# Fitting a nanobody to a bacterial PIN domain

The nanobody in this post covers a patch of a bacterial PIN domain-containing protein where strands, loops and the end of a helix meet. Hydrophobic side chains lie there beside a histidine, an arginine and several aspartates.

Target sequence: MILYLDTSALVKLYAEEAGSGLVRQRVRDSDLIATSLVAYAEARSALARKGRSREISRPALTQCKKEFERDWLRLHRLPIDETLIRKAGQLAEEYALRALDALHLATADLMQITLRDAVTFACFDDALNKAAEARGLALLVRP

Starting nanobody: DVQLQASGGGSVQAGGSLRLSCVASQNLSSNAVLGWYRQVPGSQRERVALIGENFIWYAGSVEGRFTISRDNAKNSIYLQMNNLKPEDSAVYYCRAIDGDEYWGQGTQVTVSS

Numbering runs sequentially along each chain, without an antibody scheme. Nothing here is measured: every structure and outcome is a computed prediction.

At the start, the nanobody's framework Arg47 rests against target Ile2 and forms salt bridges with Asp31 and Asp117. In CDR2, Phe55 lies on target His76 and Trp57 on target Leu32. CDR3 meets the target's Leu115 to Asp117 stretch through Arg95, Ile97 and Gly99. Each trial modifies the working design, the best one so far.

## Trial 1: Positions 55 and 95

Replacing Phe55 with Glu and Arg95 with Phe is predicted to destabilize the complex severely. The original residues supply packing on target His76, a hydrogen bond to Leu115's backbone and a salt bridge to Asp117. The variant has no reliable pose, and either replacement could be responsible.

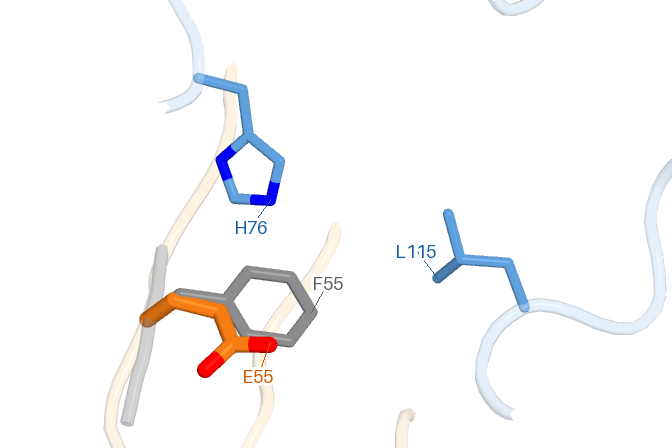
Phe55 to Glu, overlaid on the earlier pose near His76 and Leu115, with the old side chain gray, the new one orange and target residues blue. Here and below, any dashes link polar atoms that lie close in one sampled model; only those that persist from model to model count as bonds in the text.

## Trial 2: Positions 33 and 97

Val33 to Thr with Ile97 to Val comes out ahead in the prediction, and both enter the working design. In CDR1, Val33 only grazes the target, whereas the similarly sized but polar threonine hydrogen-bonds to the backbone of target Thr114. Val97 gives up packing on target Leu115 but stays against Arg116, which gains a salt bridge from nanobody Asp100. The new polar contacts may explain the gain.

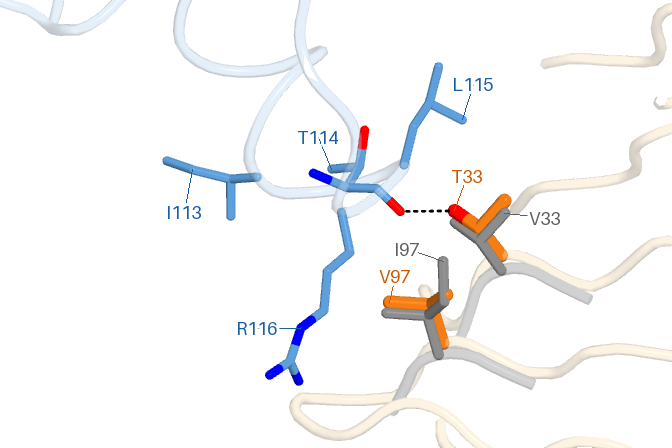
Val33 to Thr and Ile97 to Val beside target Ile113 through Arg116.

## Trial 3: Positions 55 and 101

Phe55 to Ile and Glu101 to Arg give a far poorer predicted binder, which cannot be placed with confidence. The ring on target His76 is gone, and a positive charge replaces a negative one near target Arg116. Repulsion is plausible, though not isolated here.

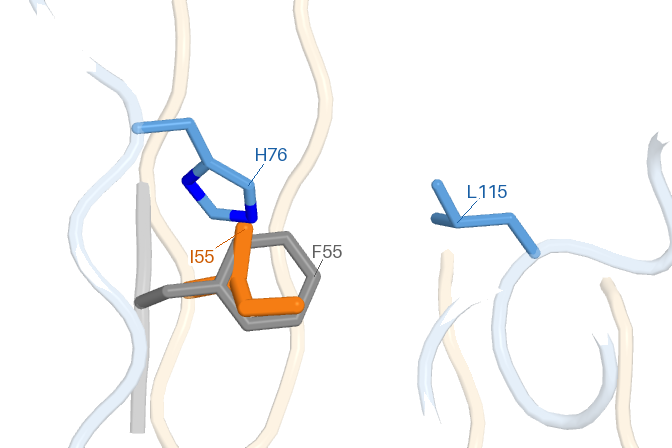
Phe55 to Ile, overlaid on the earlier pose near target His76 and Leu115.

## Trial 4: Positions 54 and 100

Asn54 to Ser with Asp100 to Glu is predicted to be harmless but no help, so the working design stays. Serine loses asparagine's faint touch on target Pro79, while glutamate preserves the salt bridge to target Arg116, which apparently accepts either acid.

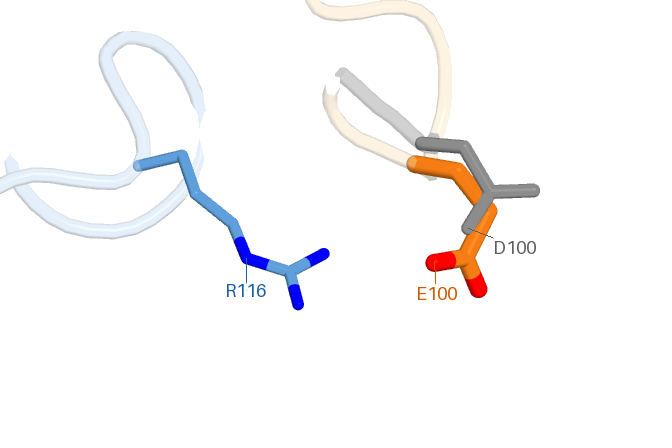
Asp100 to Glu beside target Arg116.

## Trial 5: Positions 50 and 97

With Leu50 to Ser and Val97 to Tyr, the nanobody is predicted to bind much worse. CDR2's Leu50 lightly touches target Leu32 and Leu115, and Val97 sits against target Arg116. Serine may leave a gap or tyrosine may crowd the site, but no dependable pose shows which.

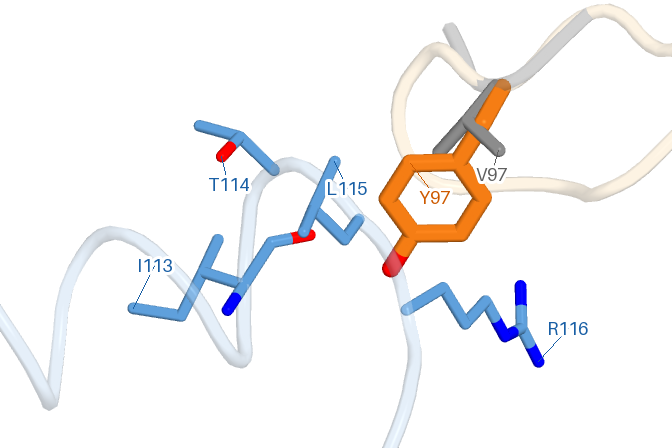
Val97 to Tyr, overlaid on the earlier pose near target Ile113 through Arg116.

## Trial 6: Positions 95 and 100

Arg95 to Gly plus Asp100 to Asn is predicted to be very harmful, leaving the pose uncertain. Glycine has no side chain to reach the backbone of target Leu115 and Arg116, and neutral asparagine cannot keep the salt bridge to Arg116. Both losses probably loosen CDR3's hold.

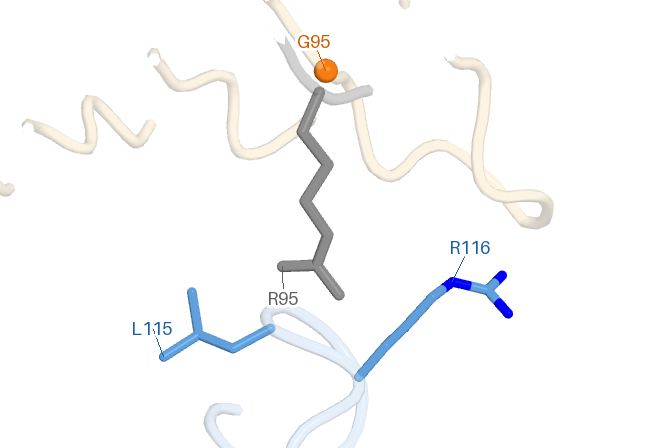
Arg95 to Gly beside target Leu115 and Arg116.

## Trial 7: Positions 33 and 57

Thr33 to Leu and Trp57 to Phe come out far behind in the prediction, with no trustworthy placement. Leucine lacks the hydroxyl for bonding to target Thr114, and phenylalanine offers less surface than the tryptophan now covering target Leu32 and His76. Either could matter.

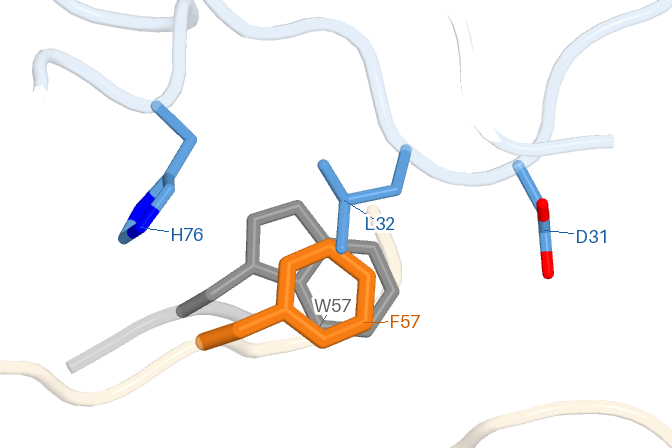
Trp57 to Phe near target Asp31, Leu32 and His76.

## Trial 8: Positions 55 and 97

Pairing Phe55 to Glu with Val97 to Leu is predicted to destabilize the complex greatly. The old side chains rest on target His76 and Arg116, respectively; the new ones cannot be located reliably. This second setback involving Glu55 suggests that a charge suits the position poorly.

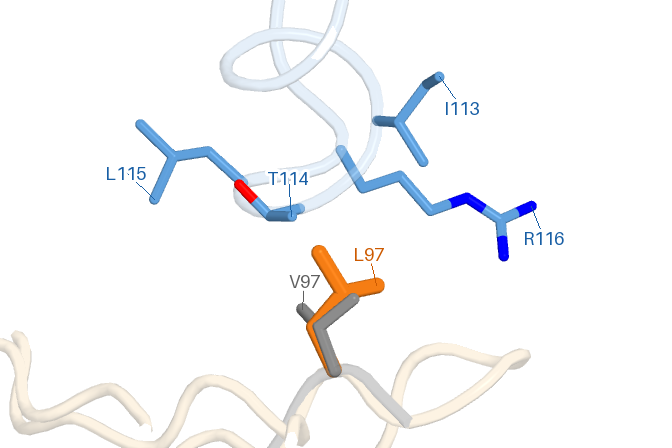
Val97 to Leu, overlaid on the earlier pose near target Ile113 through Arg116.

## Trial 9: Positions 54 and 55

Asn54 to Tyr and Phe55 to Ile make a better predicted binder, which becomes the working design. Where asparagine merely brushes target Pro79, tyrosine reaches Leu110 and hydrogen-bonds to Asp81, while its backbone bonds to His76. A ring tipped with a hydroxyl suits this mixed surface. Ile55 lies against target His76 and Leu115, although Trp57 no longer leans on His76.

Ile55 also appears in trial 3, so that setback may reflect Arg101, or isoleucine may need Tyr54 beside it.

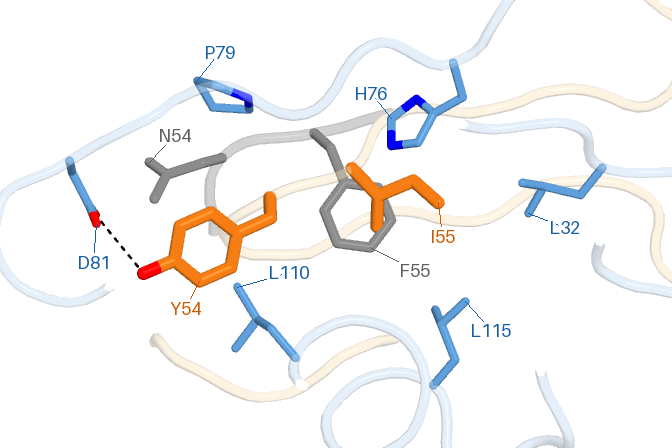
Asn54 to Tyr and Phe55 to Ile near target His76, Asp81, Leu110 and Leu115, with the old nanobody overlaid on the new pose.

## Trial 10: Positions 56 and 101

Ile56 to Leu with Glu101 to Asp is predicted to be helpful, and both are carried forward. Position 56 goes from skimming target His76 to no consistent contact. The shorter acid at 101 settles against target Arg116, which glutamate hardly touches, and framework Tyr37 gains a hydrogen bond to target Asp117. The benefit may come from a closer fit around this target loop.

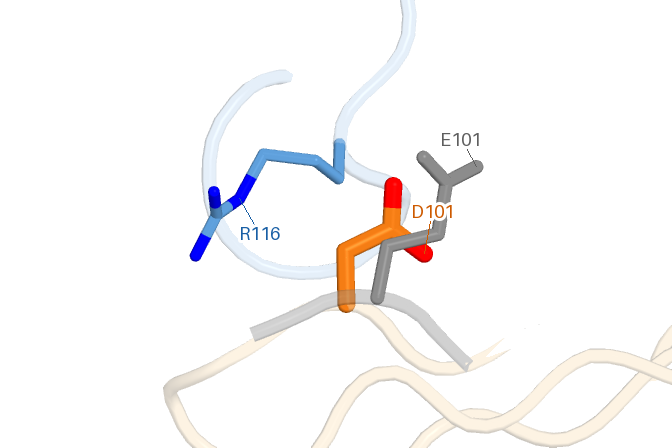
Glu101 to Asp beside target Arg116.

## Trial 11: Positions 57 and 97

Trp57 to His and Val97 to Leu leave the nanobody far behind in the prediction, without a settled pose. Histidine shrinks the ring system now lying on target Asp31 and Leu32, while leucine adds bulk beside target Arg116. Both Leu97 variants fare badly, but each carries another suspect replacement.

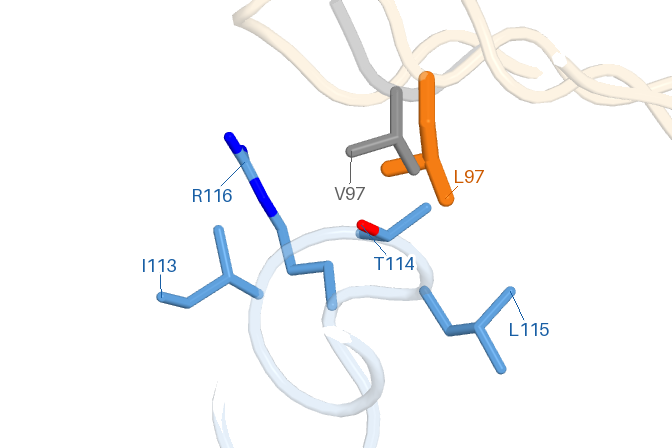
Val97 to Leu beside target Ile113 through Arg116.

## Trial 12: Positions 54 and 55

The variant with Tyr54 to Asn and Ile55 to Asn is predicted to bind far worse, and its placement is unclear. Asn54 is probably too short to reach target Asp81 and Leu110, and Asn55 puts a polar amide where a hydrophobic side chain meets target His76.

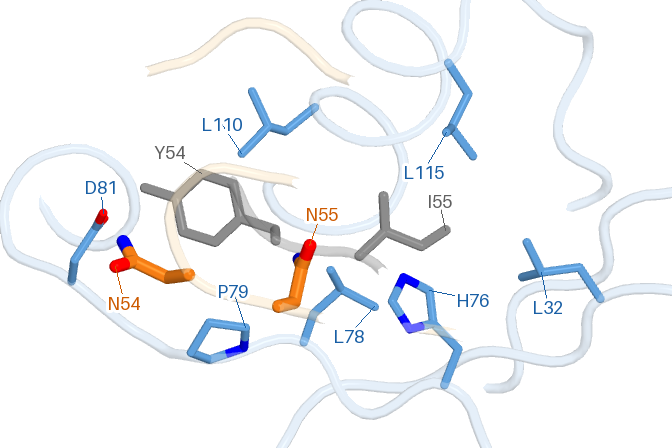
Tyr54 to Asn and Ile55 to Asn near target His76, Asp81 and Leu110.

## Trial 13: Positions 54 and 55

Tyr54 to Glu with Ile55 to Phe is predicted to be highly harmful. Phe55 keeps the contact with target His76 and also meets Leu115, but Glu54 holds none of tyrosine's contacts. That points to position 54 as the likelier cause, perhaps worsened by repulsion from target Asp81.

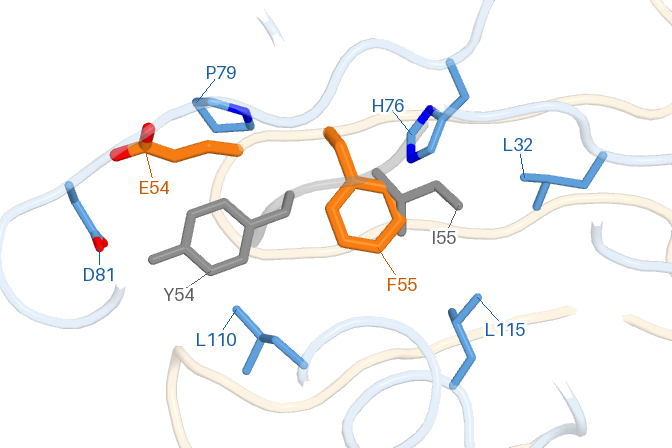
Tyr54 to Glu and Ile55 to Phe near target His76, Asp81, Leu110 and Leu115.

## Trial 14: Positions 57 and 100

Trp57 to Thr and Asp100 to Gln yield a much poorer predicted binder with no convincing pose. By now Asp100 only grazes target Arg116, so losing tryptophan's broad contact with target Asp31 and Leu32 seems the larger problem.

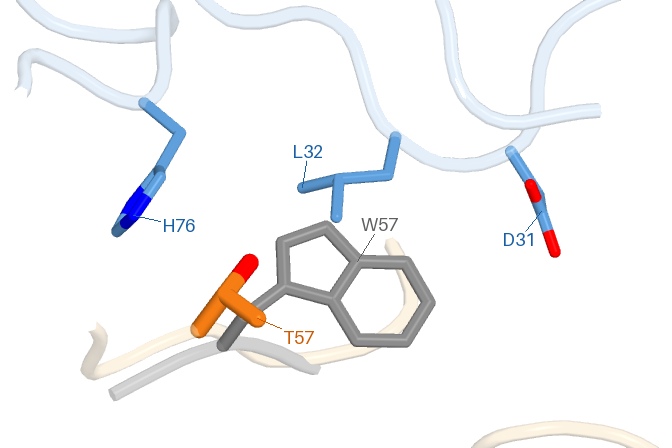
Trp57 to Thr near target Asp31, Leu32 and His76.

## Trial 15: Positions 55 and 95

Together, Ile55 to Val and Arg95 to Tyr are predicted to destabilize the complex sharply, and no reliable pose emerges. Valine offers target His76 less surface. Tyrosine cannot replace arginine's salt bridge to target Asp117 and probably misses its bonds to the Leu115 and Arg116 backbone.

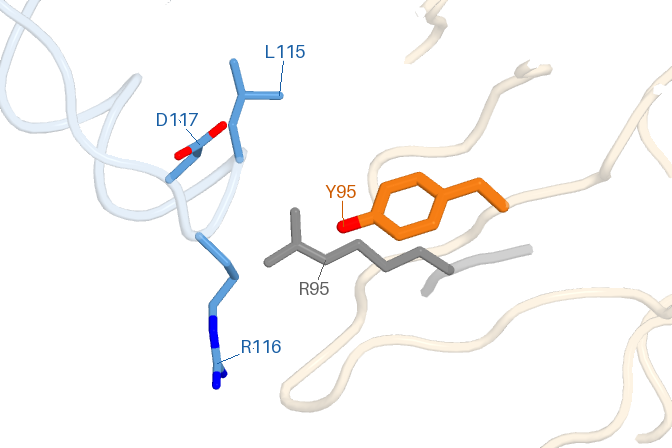
Arg95 to Tyr beside target Leu115, Arg116 and Asp117.

## Trial 16: Positions 50 and 55

Leu50 to Pro with Ile55 to Val comes out far behind in the prediction. Both new residues press on target Leu115, and Val55 still meets His76, so packing does not explain the drop. Nanobody Glu53 approaches the like-charged target Asp81, and Tyr37 loses its bond to target Asp117. Proline may also strain the nanobody's backbone.

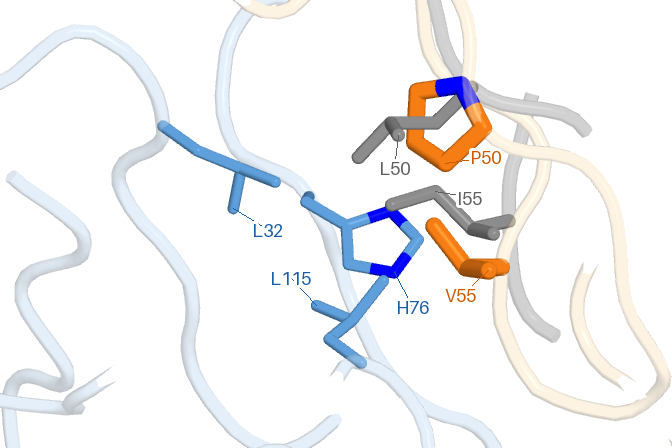
Leu50 to Pro and Ile55 to Val near target Leu32, His76 and Leu115.

## Trial 17: Positions 50 and 95

Leu50 to Phe and Arg95 to Lys are predicted to be about neutral, and neither is kept. Phenylalanine turns light touches on target Leu32 and Leu115 into packing. Lysine retains the backbone hydrogen bonds but loses the salt bridge to target Asp117, while nanobody Asp101 gains one with target Arg116. These changes may cancel out.

Glu53 again nears target Asp81 and Tyr37 again loses its bond, so those shifts alone are unlikely to explain trial 16.

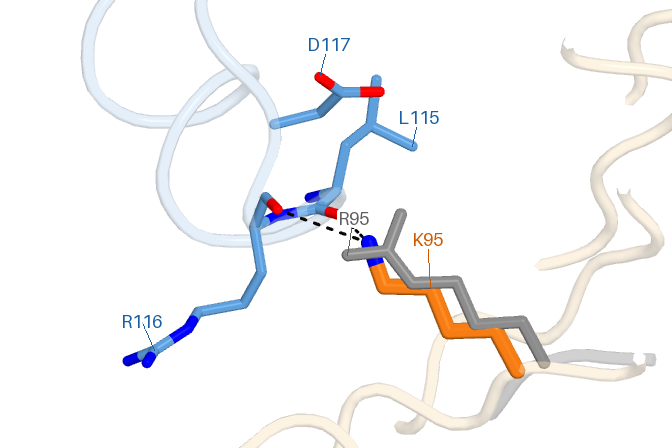
Arg95 to Lys beside target Leu115, Arg116 and Asp117.

## The final design

The best design is that of trial 10, predicted to bind far better than the start. It carries Val33 to Thr, Asn54 to Tyr, Phe55 to Ile, Ile56 to Leu, Ile97 to Val and Glu101 to Asp.

Final nanobody: DVQLQASGGGSVQAGGSLRLSCVASQNLSSNATLGWYRQVPGSQRERVALIGEYILWYAGSVEGRFTISRDNAKNSIYLQMNNLKPEDSAVYYCRAVDGDDYWGQGTQVTVSS

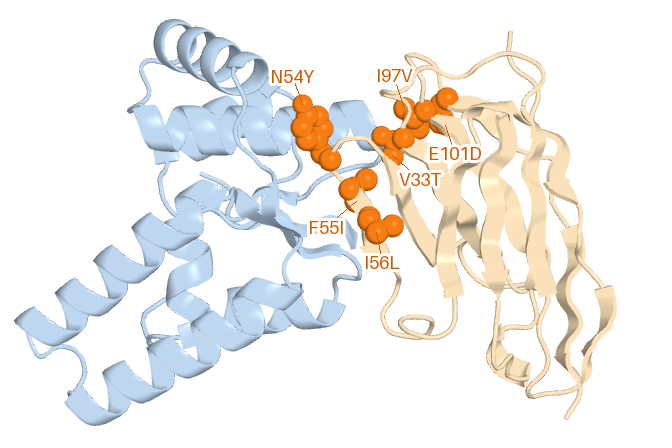
The final complex, with the target pale blue, the nanobody pale orange and side chains that differ from the start as orange spheres.

## What this target wants

Because the replacements come in pairs, individual preferences are inferences. Along target Thr114 to Asp117, the predictions favor hydrogen bonds to the backbone, from a small hydroxyl side chain at nanobody position 33 and a long, positive one at 95. Compact Val97 and acids at 100 and 101 suit target Arg116, while framework Arg47 pairs with target Asp31 and Asp117.

In CDR2, they favor tyrosine at 54 to span target Asp81 and Leu110, a sizeable hydrophobic residue at 55 against His76, and tryptophan at 57 over Asp31 and Leu32.

They argue against an acid at 54, polar residues at 55, smaller residues at 57, aromatics or glycine at 95, leucine or tyrosine at 97, serine or proline at 50, and a positive charge at 101.